The target is a single-stranded DNA-binding protein from Carnobacterium, or possibly one domain of it. Proteins of this family coat and protect exposed single-stranded DNA.

Target sequence: MNFAILTGKVVSEVKVINTDNGTPLCRFTLQVDNRKFNCLVAGMKAYKFMYDIEEDSLITIEGTINDRMQLVVQEYRLDSKPSYFGQIFDYKGRKLPHKKVMW

The binder is a nanobody of 121 residues, numbered here sequentially along the chain rather than by an antibody scheme.

Starting design: QVQLQESGGGLVQPGGSLRLSCAASGRLSSDAVMSWFRQAPGKEREFVAVAFGKDGRKFYADSVQGRFTVSRDDAKNTVYLQMNSLKPEDTAVYYCAIKGYYSSSSKRSYWGQGTQVTVSS

Computed backbone of the complex, before any changes:
């Protein structure tokens, strides 16, 4: 049976590229403990994935492993994302007024 | 800080046209990705169109291919959606989304508040 479920942190940029045929692909790296997994979202759902998932998000994905040893994502869940919305933190993690500082 | 504001929605007859705008405050990177999504009542938000910044490539959902055109004006920090040959099925709240902005928030996804488009007699 070719099926995997992983929970980990996204440790790469989350962006979509298009093949010559226009197929959207999102490649990203998932850190699970001390291991990194190459992951792929293919097709039109890659566009939604790109906006749902940011670098440093904790996610649970499930899917199959292809011949290039990439996990091809079939389903995903956002478990937590970096806490930027509504709160602003300095470089030491201290909360700042949300209107004054971009970090 | 990036803020997004959609405009241009409204009531239009079938076969009509509308042009949606999404103005971003702040500076967009040359490789920013700007997209339109829509959500009809009782349905999930769905992809409509994407405009890539660096290579100028644009892609569309099958349901709007040939009828909708996405474009961007980097001088005005604005993305547009020209909607032609509108159908009742296009009735939805339309949202813009931006990713790849390189200010201190550059890795985040930003969504607008949405603008209502209603296609009806």
């Amino acid at each position: 049976m070719n099926f995997a479920i992983l929970t980990g942190k996204v440790v790469s940029e989350v962006k979509v590229i298009n093949t010559d045929n226009g197929t959207p692909l999102c490649r990203f790296t998932l850190q699970v403990d001390n291991r990194k997994f190459n992951c792929l979202v293919a097709g039109m759902k890659a566009y939604k994935f790109m906006y749902d998932i940011e670098e440093d998000s904790l996610i649970t994905i499930e899917g199959t492993i292809n011949d290039r040893m990439q996990l091809v994502v079939q389903e995903y869940r956002l478990d937590s994302k970096p806490s930027y919305f509504g709160q602003i933190f300095d470089y030491k993690g201290r909360k700042l007024p949300h209107k004054k500082v971009m970090w | 800080q990036v803020q997004l504001q959609e405009s241009g929605g409204g009531l239009v007859q079938p076969g009509g046209s509308l042009r949606l705008s999404c103005a971003a405050s702040g500076r967009l990177s040359s490789d920013a990705v700007m997209s339109w999504f829509r959500q009809a009542p009782g349905k999930e938000r769905e992809f409509v169109a994407v405009a890539f910044g660096k290579d100028g490539r644009k892609f569309y959902a099958d349901s709007v291919q040939g009828r909708f055109t996405v474009s961007r004006d980097d001088a005005k920090n604005t993305v547009y959606l020209q909607m032609n040959s509108l159908k009742p099925e296009d009735t939805a709240v339309y949202y813009c989304a931006i990713k790849g902005y390189y200010s201190s928030s550059s890795k985040r996804s930003y969504w607008g508040q949405g603008t209502q488009v209603t296609v009806s007699s």

Every structure and every change in binding described below is computed by a model; none has been measured.

The site centers on the target's helical residues Met44, Tyr47, Lys48, Met50 and Tyr51. Around them lie strand residues Asn18, Gly22 and Pro24, and loop residues Glu13, Val14, Lys15, Val16, Ile53 and Glu54. It is a greasy, aromatic patch with acidic residues at its edge. In the starting design, all three CDRs and a few framework residues of the binder meet it.

## Trial 1: p.Ile98Leu/p.Lys107Trp

Both edits fall in CDR3 of the starting design. Ile98 makes only marginal contact with the target's Tyr51. Lys107 lies against the target's Glu55 and forms a salt bridge with it.

Applied to this binder, p.Ile98Leu/p.Lys107Trp is predicted to be beneficial for binding the target, and the pair becomes the running best. The pose shifts. Trp107 gives up Glu55, packs against Glu13, Val14 and Lys15, and its side chain hydrogen-bonds to the backbone of Val14. The binder's Tyr101 gains hydrogen bonds to Glu13 and Lys15. A large aromatic ring probably covers this loop better than lysine, though the edits are not separated; Leu98 touches the target as little as Ile98 did.

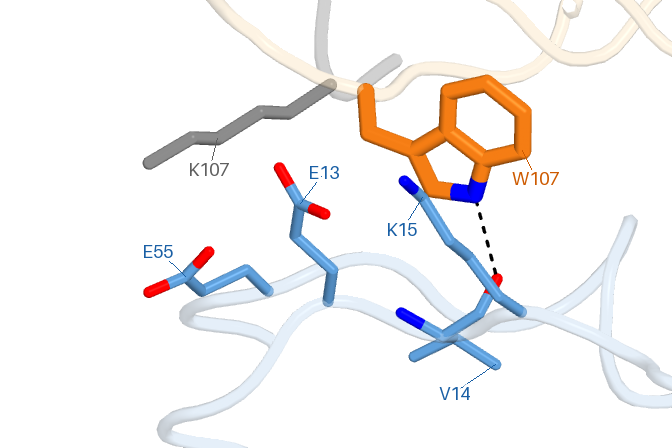
Close-up of p.Lys107Trp with the target's Glu13, Val14, Lys15 and Glu55; the old side chain is gray, the new one orange and the target's residues blue. Only one of the repeated predictions is pictured each time, with dashes for its possible hydrogen bonds; some don't hold up in repeat predictions, and the text doesn't count them.

## Trial 2: p.Val33Thr/p.Ser109Pro

Val33, in CDR1, packs on the target's Met50, and its backbone hydrogen-bonds to Tyr51. Ser109, in CDR3, packs on Tyr51, uses its side chain to hydrogen-bond to that residue's backbone, and offers a backbone hydrogen bond to Glu54.

There is reason to expect that p.Val33Thr/p.Ser109Pro makes binding to the target much weaker, so the running best stays. The model no longer settles on a reliable placement, leaving no new contacts to read. Proline has no hydroxyl to replace serine's, which may contribute, but the two edits cannot be told apart.

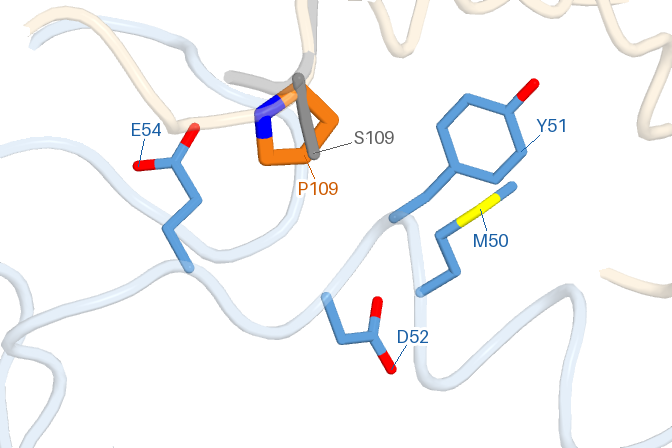
The p.Ser109Pro variant laid onto the earlier design's pose, with the target's Met50, Tyr51, Asp52 and Glu54.

## Trial 3: p.Arg108Ile

Arg108, in CDR3, rests against the target's Glu54 and Tyr84. This edit stands alone.

Once p.Arg108Ile is introduced, the binder is modelled as becoming a far weaker binder, and the edit is dropped. Ile108 still packs on Glu54 but loses Tyr84. The likely reason is charge: arginine is positive beside an acidic residue, and isoleucine is neutral.

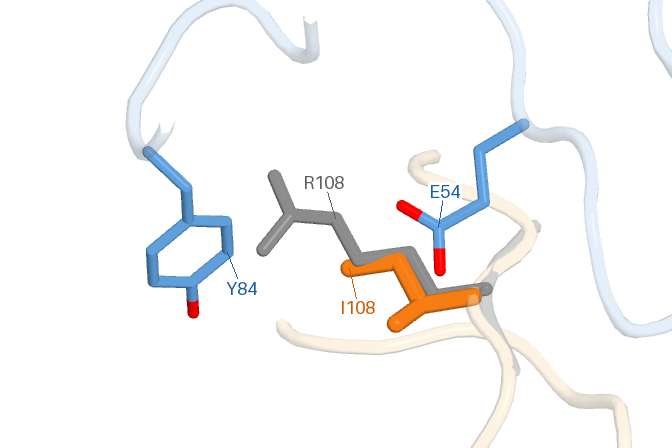
Close-up of p.Arg108Ile beside the target's Glu54 and Tyr84.

## Trial 4: p.Lys99Ile/p.Tyr101Phe

Both residues are in CDR3. The side chain of Lys99 hydrogen-bonds to the backbones of the target's Met50 and Ile53 while packing on Met50 and Tyr51. Tyr101 packs on Glu13 and hydrogen-bonds to Glu13 and Lys15.

p.Lys99Ile/p.Tyr101Phe on the target: probable impairment, and a large one by prediction. The running best is unchanged. No dependable pose emerges. Both edits remove polar groups that were hydrogen bonding, a plausible cause, though their shares remain unknown.

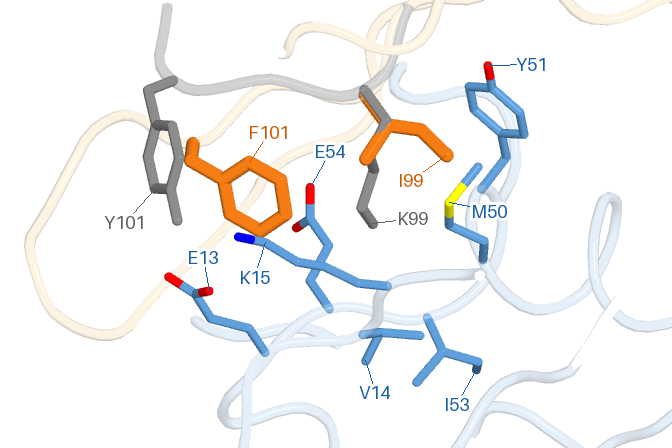
The p.Lys99Ile/p.Tyr101Phe variant laid onto the earlier design's pose, with the target's Glu13, Val14, Lys15, Met50, Tyr51, Ile53 and Glu54.

## Trial 5: p.Val50Met

Val50, in CDR2, packs on the target's Tyr47. The edit keeps the position hydrophobic but lengthens the side chain.

Applied to this binder, p.Val50Met is predicted to be detrimental to binding the target, and the running best stands. Met50 of the binder still packs on Tyr47, but the binder's Phe52 loses its contact with Tyr47, and Trp107 loses Val14. The extra size perhaps disturbs its neighbors.

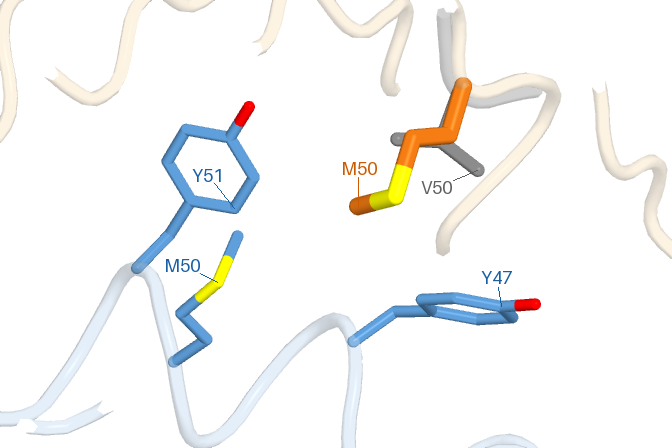
Close-up of p.Val50Met with the target's Tyr47, Met50 and Tyr51.

## Trial 6: p.Phe52Ser/p.Ser109Asn

Phe52, in CDR2, packs on the target's Asn18 and Tyr47. Ser109 holds Tyr51 through packing and a side-chain hydrogen bond to its backbone, and reaches Glu54 through its own backbone.

There is reason to expect that p.Phe52Ser/p.Ser109Asn makes binding to the target much weaker; neither edit is carried forward. The model cannot place the variant with confidence. Serine lacks the aromatic surface of phenylalanine, which may matter beside Tyr47, but the asparagine could be equally responsible.

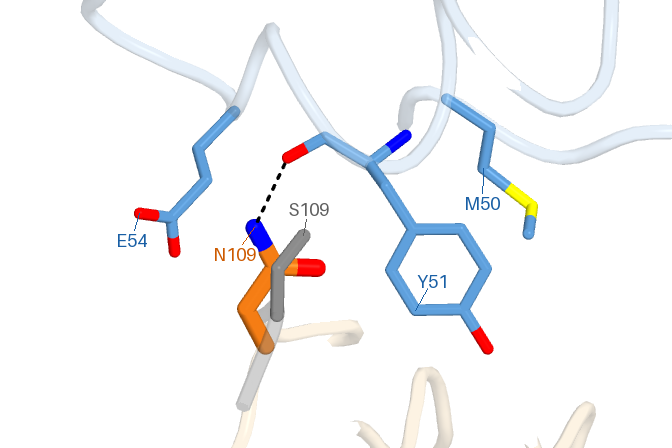
Close-up of p.Ser109Asn with the target's Met50, Tyr51 and Glu54.

## Trial 7: p.Val33Ile/p.Phe59Gln

Val33 packs on the target's Met50, with a backbone hydrogen bond to Tyr51. Phe59, in CDR2, packs on Asn18.

Once p.Val33Ile/p.Phe59Gln is introduced, the binder is predicted to become a tighter binder, and both edits join the running best. Ile33 repeats the contacts of valine. Gln59 packs on Met44 and Tyr47, and its side chain hydrogen-bonds to Tyr47 and to the backbone of Gly22. Arg108 also gains a hydrogen bond to Tyr84. Glutamine's polar end probably helps here, although the pair is not split.

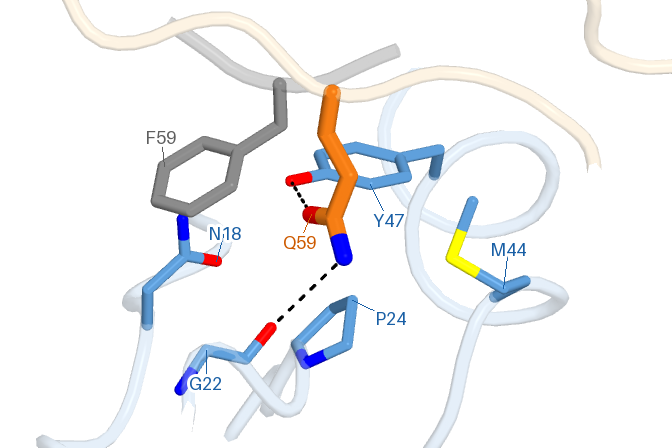
Close-up of p.Phe59Gln with the target's Asn18, Gly22, Pro24, Met44 and Tyr47.

## Trial 8: p.Arg57Tyr

Arg57, in CDR2, makes only slight contact with the target's Asn18.

p.Arg57Tyr on the target: probable improvement, according to the model, and the edit enters the running best. Tyr57 now packs properly on Asn18. Two hydrogen bonds disappear elsewhere, from Tyr101 to Lys15 and from Arg108 to Tyr84. The added aromatic surface seems to outweigh them.

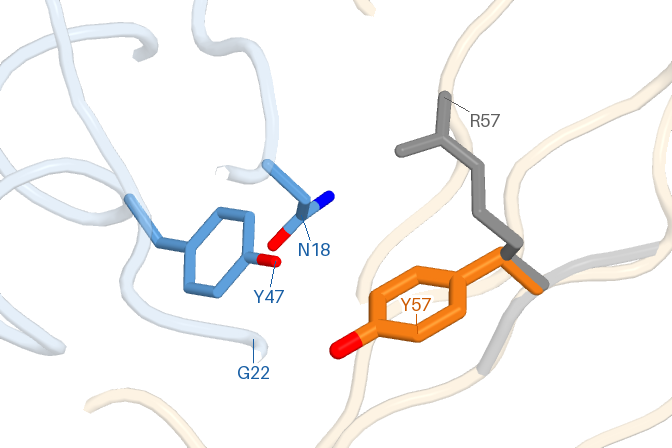
Close-up of p.Arg57Tyr with the target's Asn18, Gly22 and Tyr47.

## Trial 9: p.Val50Phe

Val50 again, still packed on the target's Tyr47. This time the replacement is a full aromatic ring.

Applied to this binder, p.Val50Phe is predicted to be strongly detrimental to binding the target, so valine stays. The placement becomes unreliable. Like methionine before it, phenylalanine is larger than valine, and size is the likely problem.

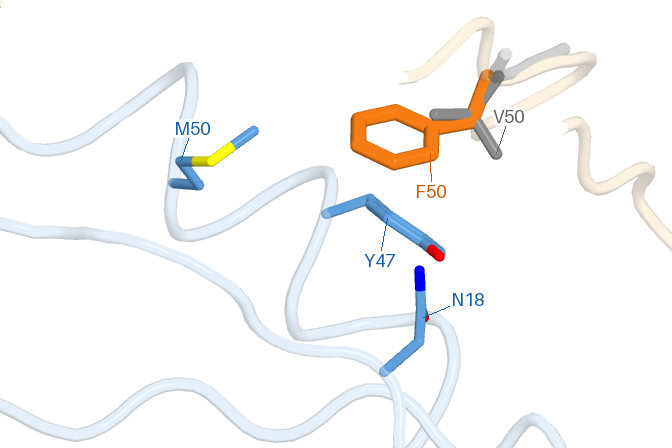
Close-up of p.Val50Phe with the target's Asn18, Tyr47 and Met50.

## Trial 10: p.Tyr57Ser/p.Ser105Asp

Tyr57 packs on the target's Asn18. Ser105, in CDR3, has no lasting contact with the target.

There is reason to expect that p.Tyr57Ser/p.Ser105Asp makes binding to the target much weaker, and the running best holds. Ser57 only grazes Asn18, and Asp105 finds no stable partner. Loss of the tyrosine ring fits the direction of the change, but the contacts do not account for its size, and the aspartate's part is unclear.

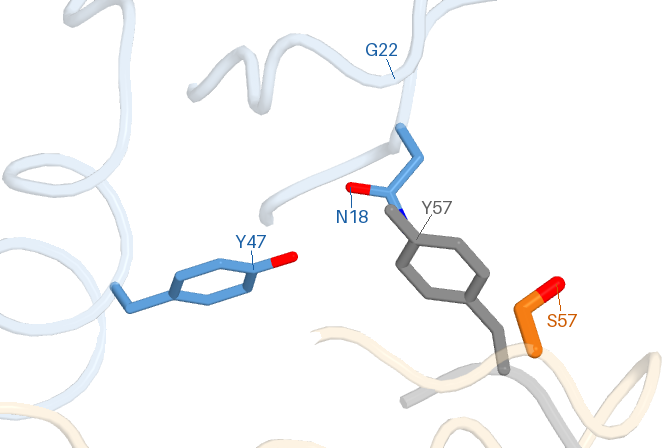
Close-up of p.Tyr57Ser with the target's Asn18, Gly22 and Tyr47.

## Trial 11: p.Met34Trp/p.Ser35Arg

These neighbors sit in CDR1. Met34 scarcely meets the target's Tyr51. Ser35 packs on Tyr51 and hydrogen-bonds to it through both backbone and side chain.

Once p.Met34Trp/p.Ser35Arg is introduced, the binder is expected to become a far weaker binder; both edits are discarded. The model finds no trustworthy pose. Two much larger side chains probably do not fit, but which one does the harm is unresolved.

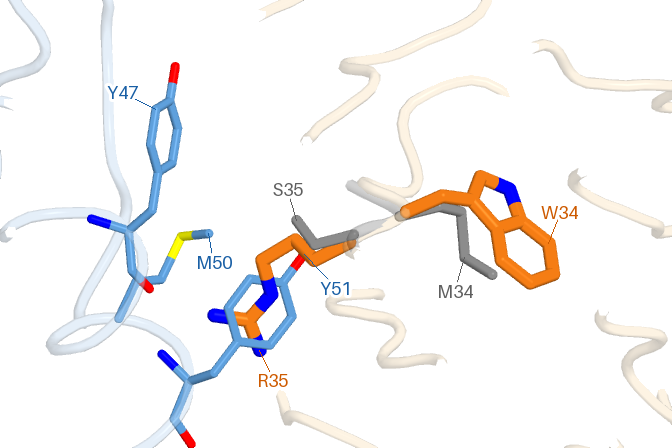
The p.Met34Trp/p.Ser35Arg variant laid onto the earlier design's pose, with the target's Tyr47, Met50 and Tyr51.

## Trial 12: p.Ser35Tyr/p.Lys99Met

Ser35 has its packing and two hydrogen bonds on the target's Tyr51. Lys99 packs on Met50 and Tyr51, and its side chain hydrogen-bonds to the backbones of Met50 and Ile53.

p.Ser35Tyr/p.Lys99Met on the target: probable impairment, predicted to be large. The running best remains. Again the pose is uncertain. Methionine cannot replace lysine's charged, hydrogen-bonding end, and tyrosine is far bulkier than serine; either could be to blame.

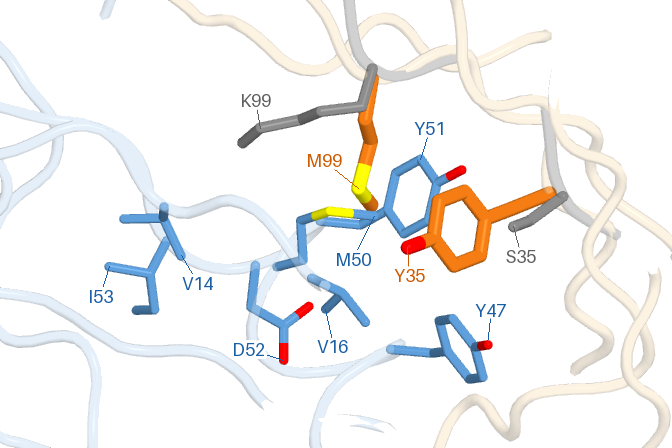
The p.Ser35Tyr/p.Lys99Met variant laid onto the earlier design's pose, with the target's Val14, Val16, Tyr47, Met50, Tyr51, Asp52 and Ile53.

## Trial 13: p.Ser35Ala/p.Ala97Ser

Ser35 keeps the Tyr51 contacts just described. Ala97, in CDR3, packs on the same target residue. Both replacements are small.

Applied to this binder, p.Ser35Ala/p.Ala97Ser is predicted to be detrimental to binding the target, and neither edit is kept. Ala35 and Ser97 both still pack on Tyr51, but the hydrogen bonds from position 35 are gone, as are those from Gln59 to Tyr47 and Gly22. Loss of serine's hydroxyl is a reasonable partial explanation; the pairing prevents a firmer one.

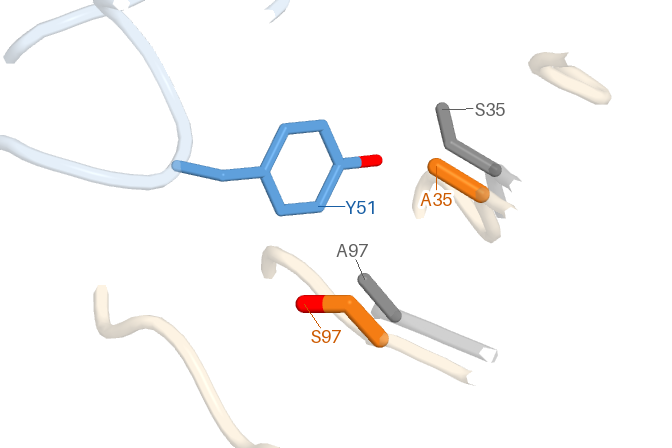
Close-up of p.Ser35Ala/p.Ala97Ser around the target's Tyr51.

## Trial 14: p.Val50Phe/p.Ala97Tyr

Val50 packs on the target's Tyr47, and Ala97 on Tyr51. Both edits put a large ring where a small side chain sits.

There is reason to expect that p.Val50Phe/p.Ala97Tyr makes binding to the target much weaker, so the running best is retained. No firm placement results. Phe50 alone was already predicted to be strongly harmful, so this trial says little about Tyr97.

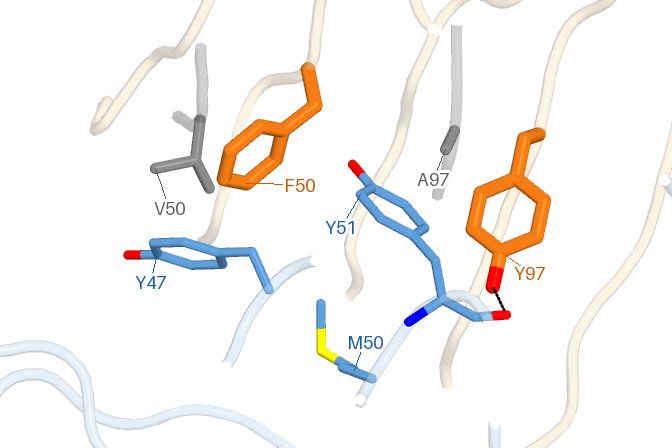
Close-up of p.Val50Phe/p.Ala97Tyr with the target's Tyr47, Met50 and Tyr51.

## Trial 15: p.Ile33Asn/p.Ser109Tyr

Ile33 packs on the target's Met50 and hydrogen-bonds to Tyr51 through its backbone. Ser109 keeps its packing and side-chain hydrogen bond at Tyr51, plus its backbone link to Glu54.

Once p.Ile33Asn/p.Ser109Tyr is introduced, the binder is modelled as becoming a far weaker binder, and the edits go no further. The pose is not dependable. Polar asparagine suits greasy Met50 poorly, and tyrosine is much larger than serine, but their effects are not separated.

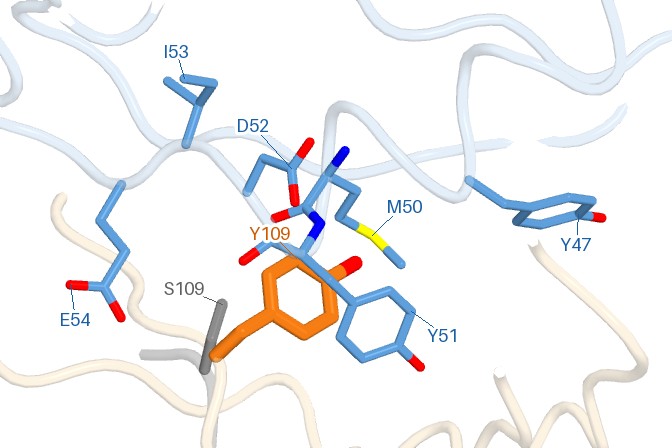
The p.Ser109Tyr variant laid onto the earlier design's pose, with the target's Tyr47, Met50, Tyr51, Asp52, Ile53 and Glu54.

## Trial 16: p.Ile33Tyr

Ile33 is now edited alone, from the same contacts with the target's Met50 and Tyr51.

p.Ile33Tyr on the target: probable impairment, large in the prediction, and isoleucine stays. Yet Tyr33 keeps the old contacts, adds packing on Tyr47, and hydrogen-bonds through its side chain to the backbone of Val16. Tyr101 regains its hydrogen bond to Lys15. The contacts do not explain this result.

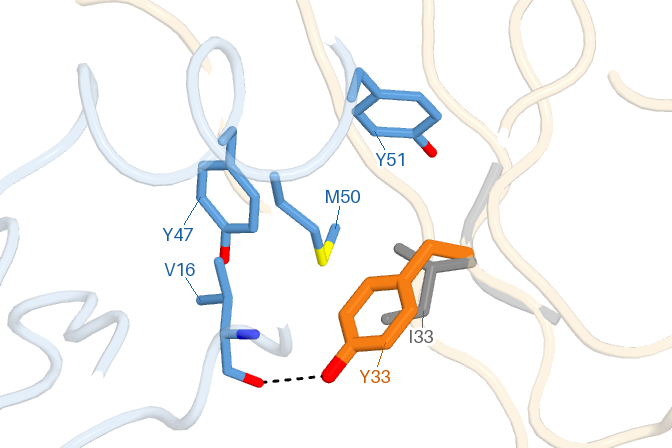
Close-up of p.Ile33Tyr, the old binder laid onto the new pose, with the target's Val16, Tyr47, Met50 and Tyr51.

## Trial 17: p.Ile33Val/p.Gln59Phe

This pair restores the starting residues at both positions, now with Tyr57 present. Ile33 contacts the target's Met50 and Tyr51. Gln59 packs on Met44 and Tyr47 and hydrogen-bonds to Tyr47 and the Gly22 backbone.

Applied to this binder, p.Ile33Val/p.Gln59Phe is predicted to be strongly detrimental to binding the target, and the running best stands. Val33 matches isoleucine's contacts, while Phe59 packs only on Met44. The lost glutamine hydrogen bonds are the likelier cause, though not an isolated one.

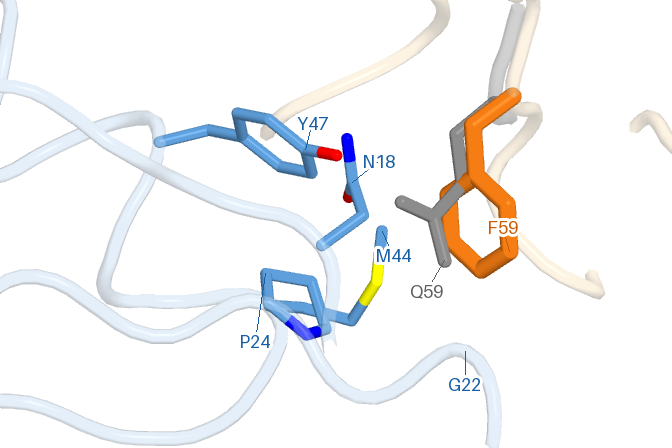
Close-up of p.Gln59Phe with the target's Asn18, Gly22, Pro24, Met44 and Tyr47.

## Trial 18: p.Phe52Pro

Phe52 packs on the target's Tyr47, and here it changes alone.

There is reason to expect that p.Phe52Pro makes binding to the target weaker, so phenylalanine is retained. Pro52 has no stable contact with the target. Tyr57 gains packing on Gly22, Gln59 a hydrogen bond to Asn18, and Tyr101 one to Lys15, but these apparently do not make up for the missing aromatic ring.

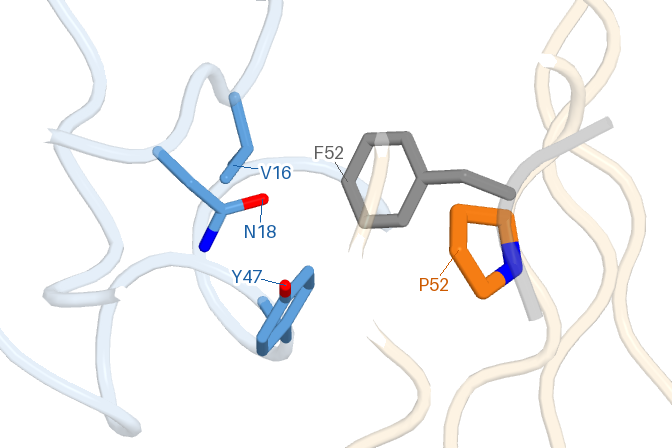
Close-up of p.Phe52Pro with the target's Val16, Asn18 and Tyr47.

## Trial 19: p.Arg108Ile/p.Ser109Gly

Arg108 now packs on the target's Glu54 and forms a salt bridge with it. Ser109 holds Tyr51 and Glu54 as before.

Once p.Arg108Ile/p.Ser109Gly is introduced, the binder is predicted to become a far weaker binder, and neither edit is adopted. The pose shifts, and both new residues make only faint contact. Gln59, Tyr101 and Trp107 also lose packing on Tyr47, Glu13 and Val14 respectively. Loss of arginine's charge is a likely contributor, as Ile108 also fared badly alone; glycine's share is unknown.

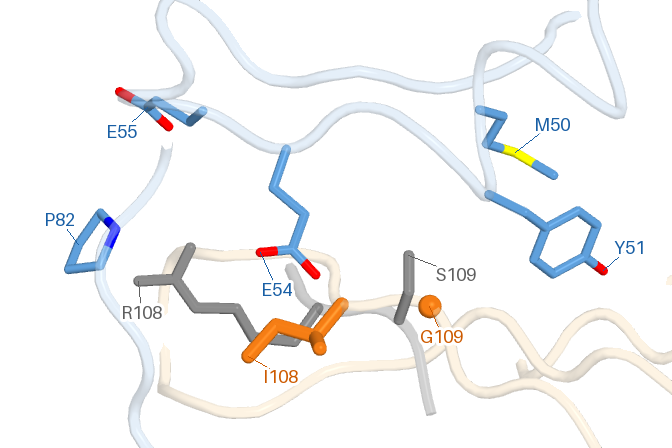
Close-up of p.Arg108Ile/p.Ser109Gly with the target's Met50, Tyr51, Glu54, Glu55 and Pro82.

## Where the design ends up

The overall best is the design completed in trial 8. It carries p.Val33Ile, p.Arg57Tyr, p.Phe59Gln, p.Ile98Leu and p.Lys107Trp, and is predicted to bind far better than the starting design.

Final design: QVQLQESGGGLVQPGGSLRLSCAASGRLSSDAIMSWFRQAPGKEREFVAVAFGKDGYKQYADSVQGRFTVSRDDAKNTVYLQMNSLKPEDTAVYYCALKGYYSSSSWRSYWGQGTQVTVSS

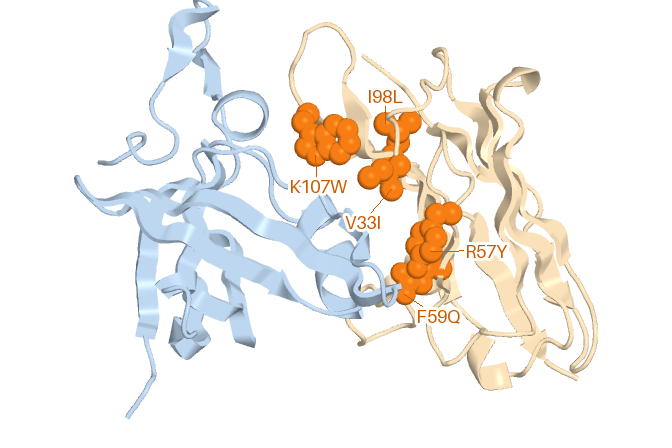
The whole final complex, with the target in pale blue, the binder in pale orange, and the side chains that differ from the start as orange spheres.

## What this target wants from a binder

The predictions favor a binder that surrounds the target's Tyr47, Met50 and Tyr51 with well-fitted side chains and reaches the edges with polar or aromatic ones.

At the center, position 50 favors compact valine; both larger replacements are predicted to hurt even alone. Position 52 favors phenylalanine against Tyr47. Position 33 favors a branched aliphatic residue, with isoleucine in the best design, while tyrosine alone is predicted to be costly. Position 35 favors serine, and position 97 alanine, though both were tested only in pairs.

Toward the edges, tyrosine at 57 is favored against Asn18, and glutamine at 59 appears to suit Tyr47 and Gly22. Tryptophan at 107 appears to suit the loop from Glu13 to Lys15. Arginine at 108 has the clearest support there: it faces acidic Glu54, and its loss alone is predicted to be severe. Lysine at 99, tyrosine at 101 and serine at 109 look worth keeping for their hydrogen bonds, but every test of them came with another edit.

The predictions advise against added bulk at 50, loss of the ring at 52 and loss of positive charge at 108. They also caution against judging by contact count alone, since Tyr33 gained contacts and still fared much worse. The binder's Phe37, Phe47 and Trp111 also touch the helical patch but were never varied, so their importance remains open.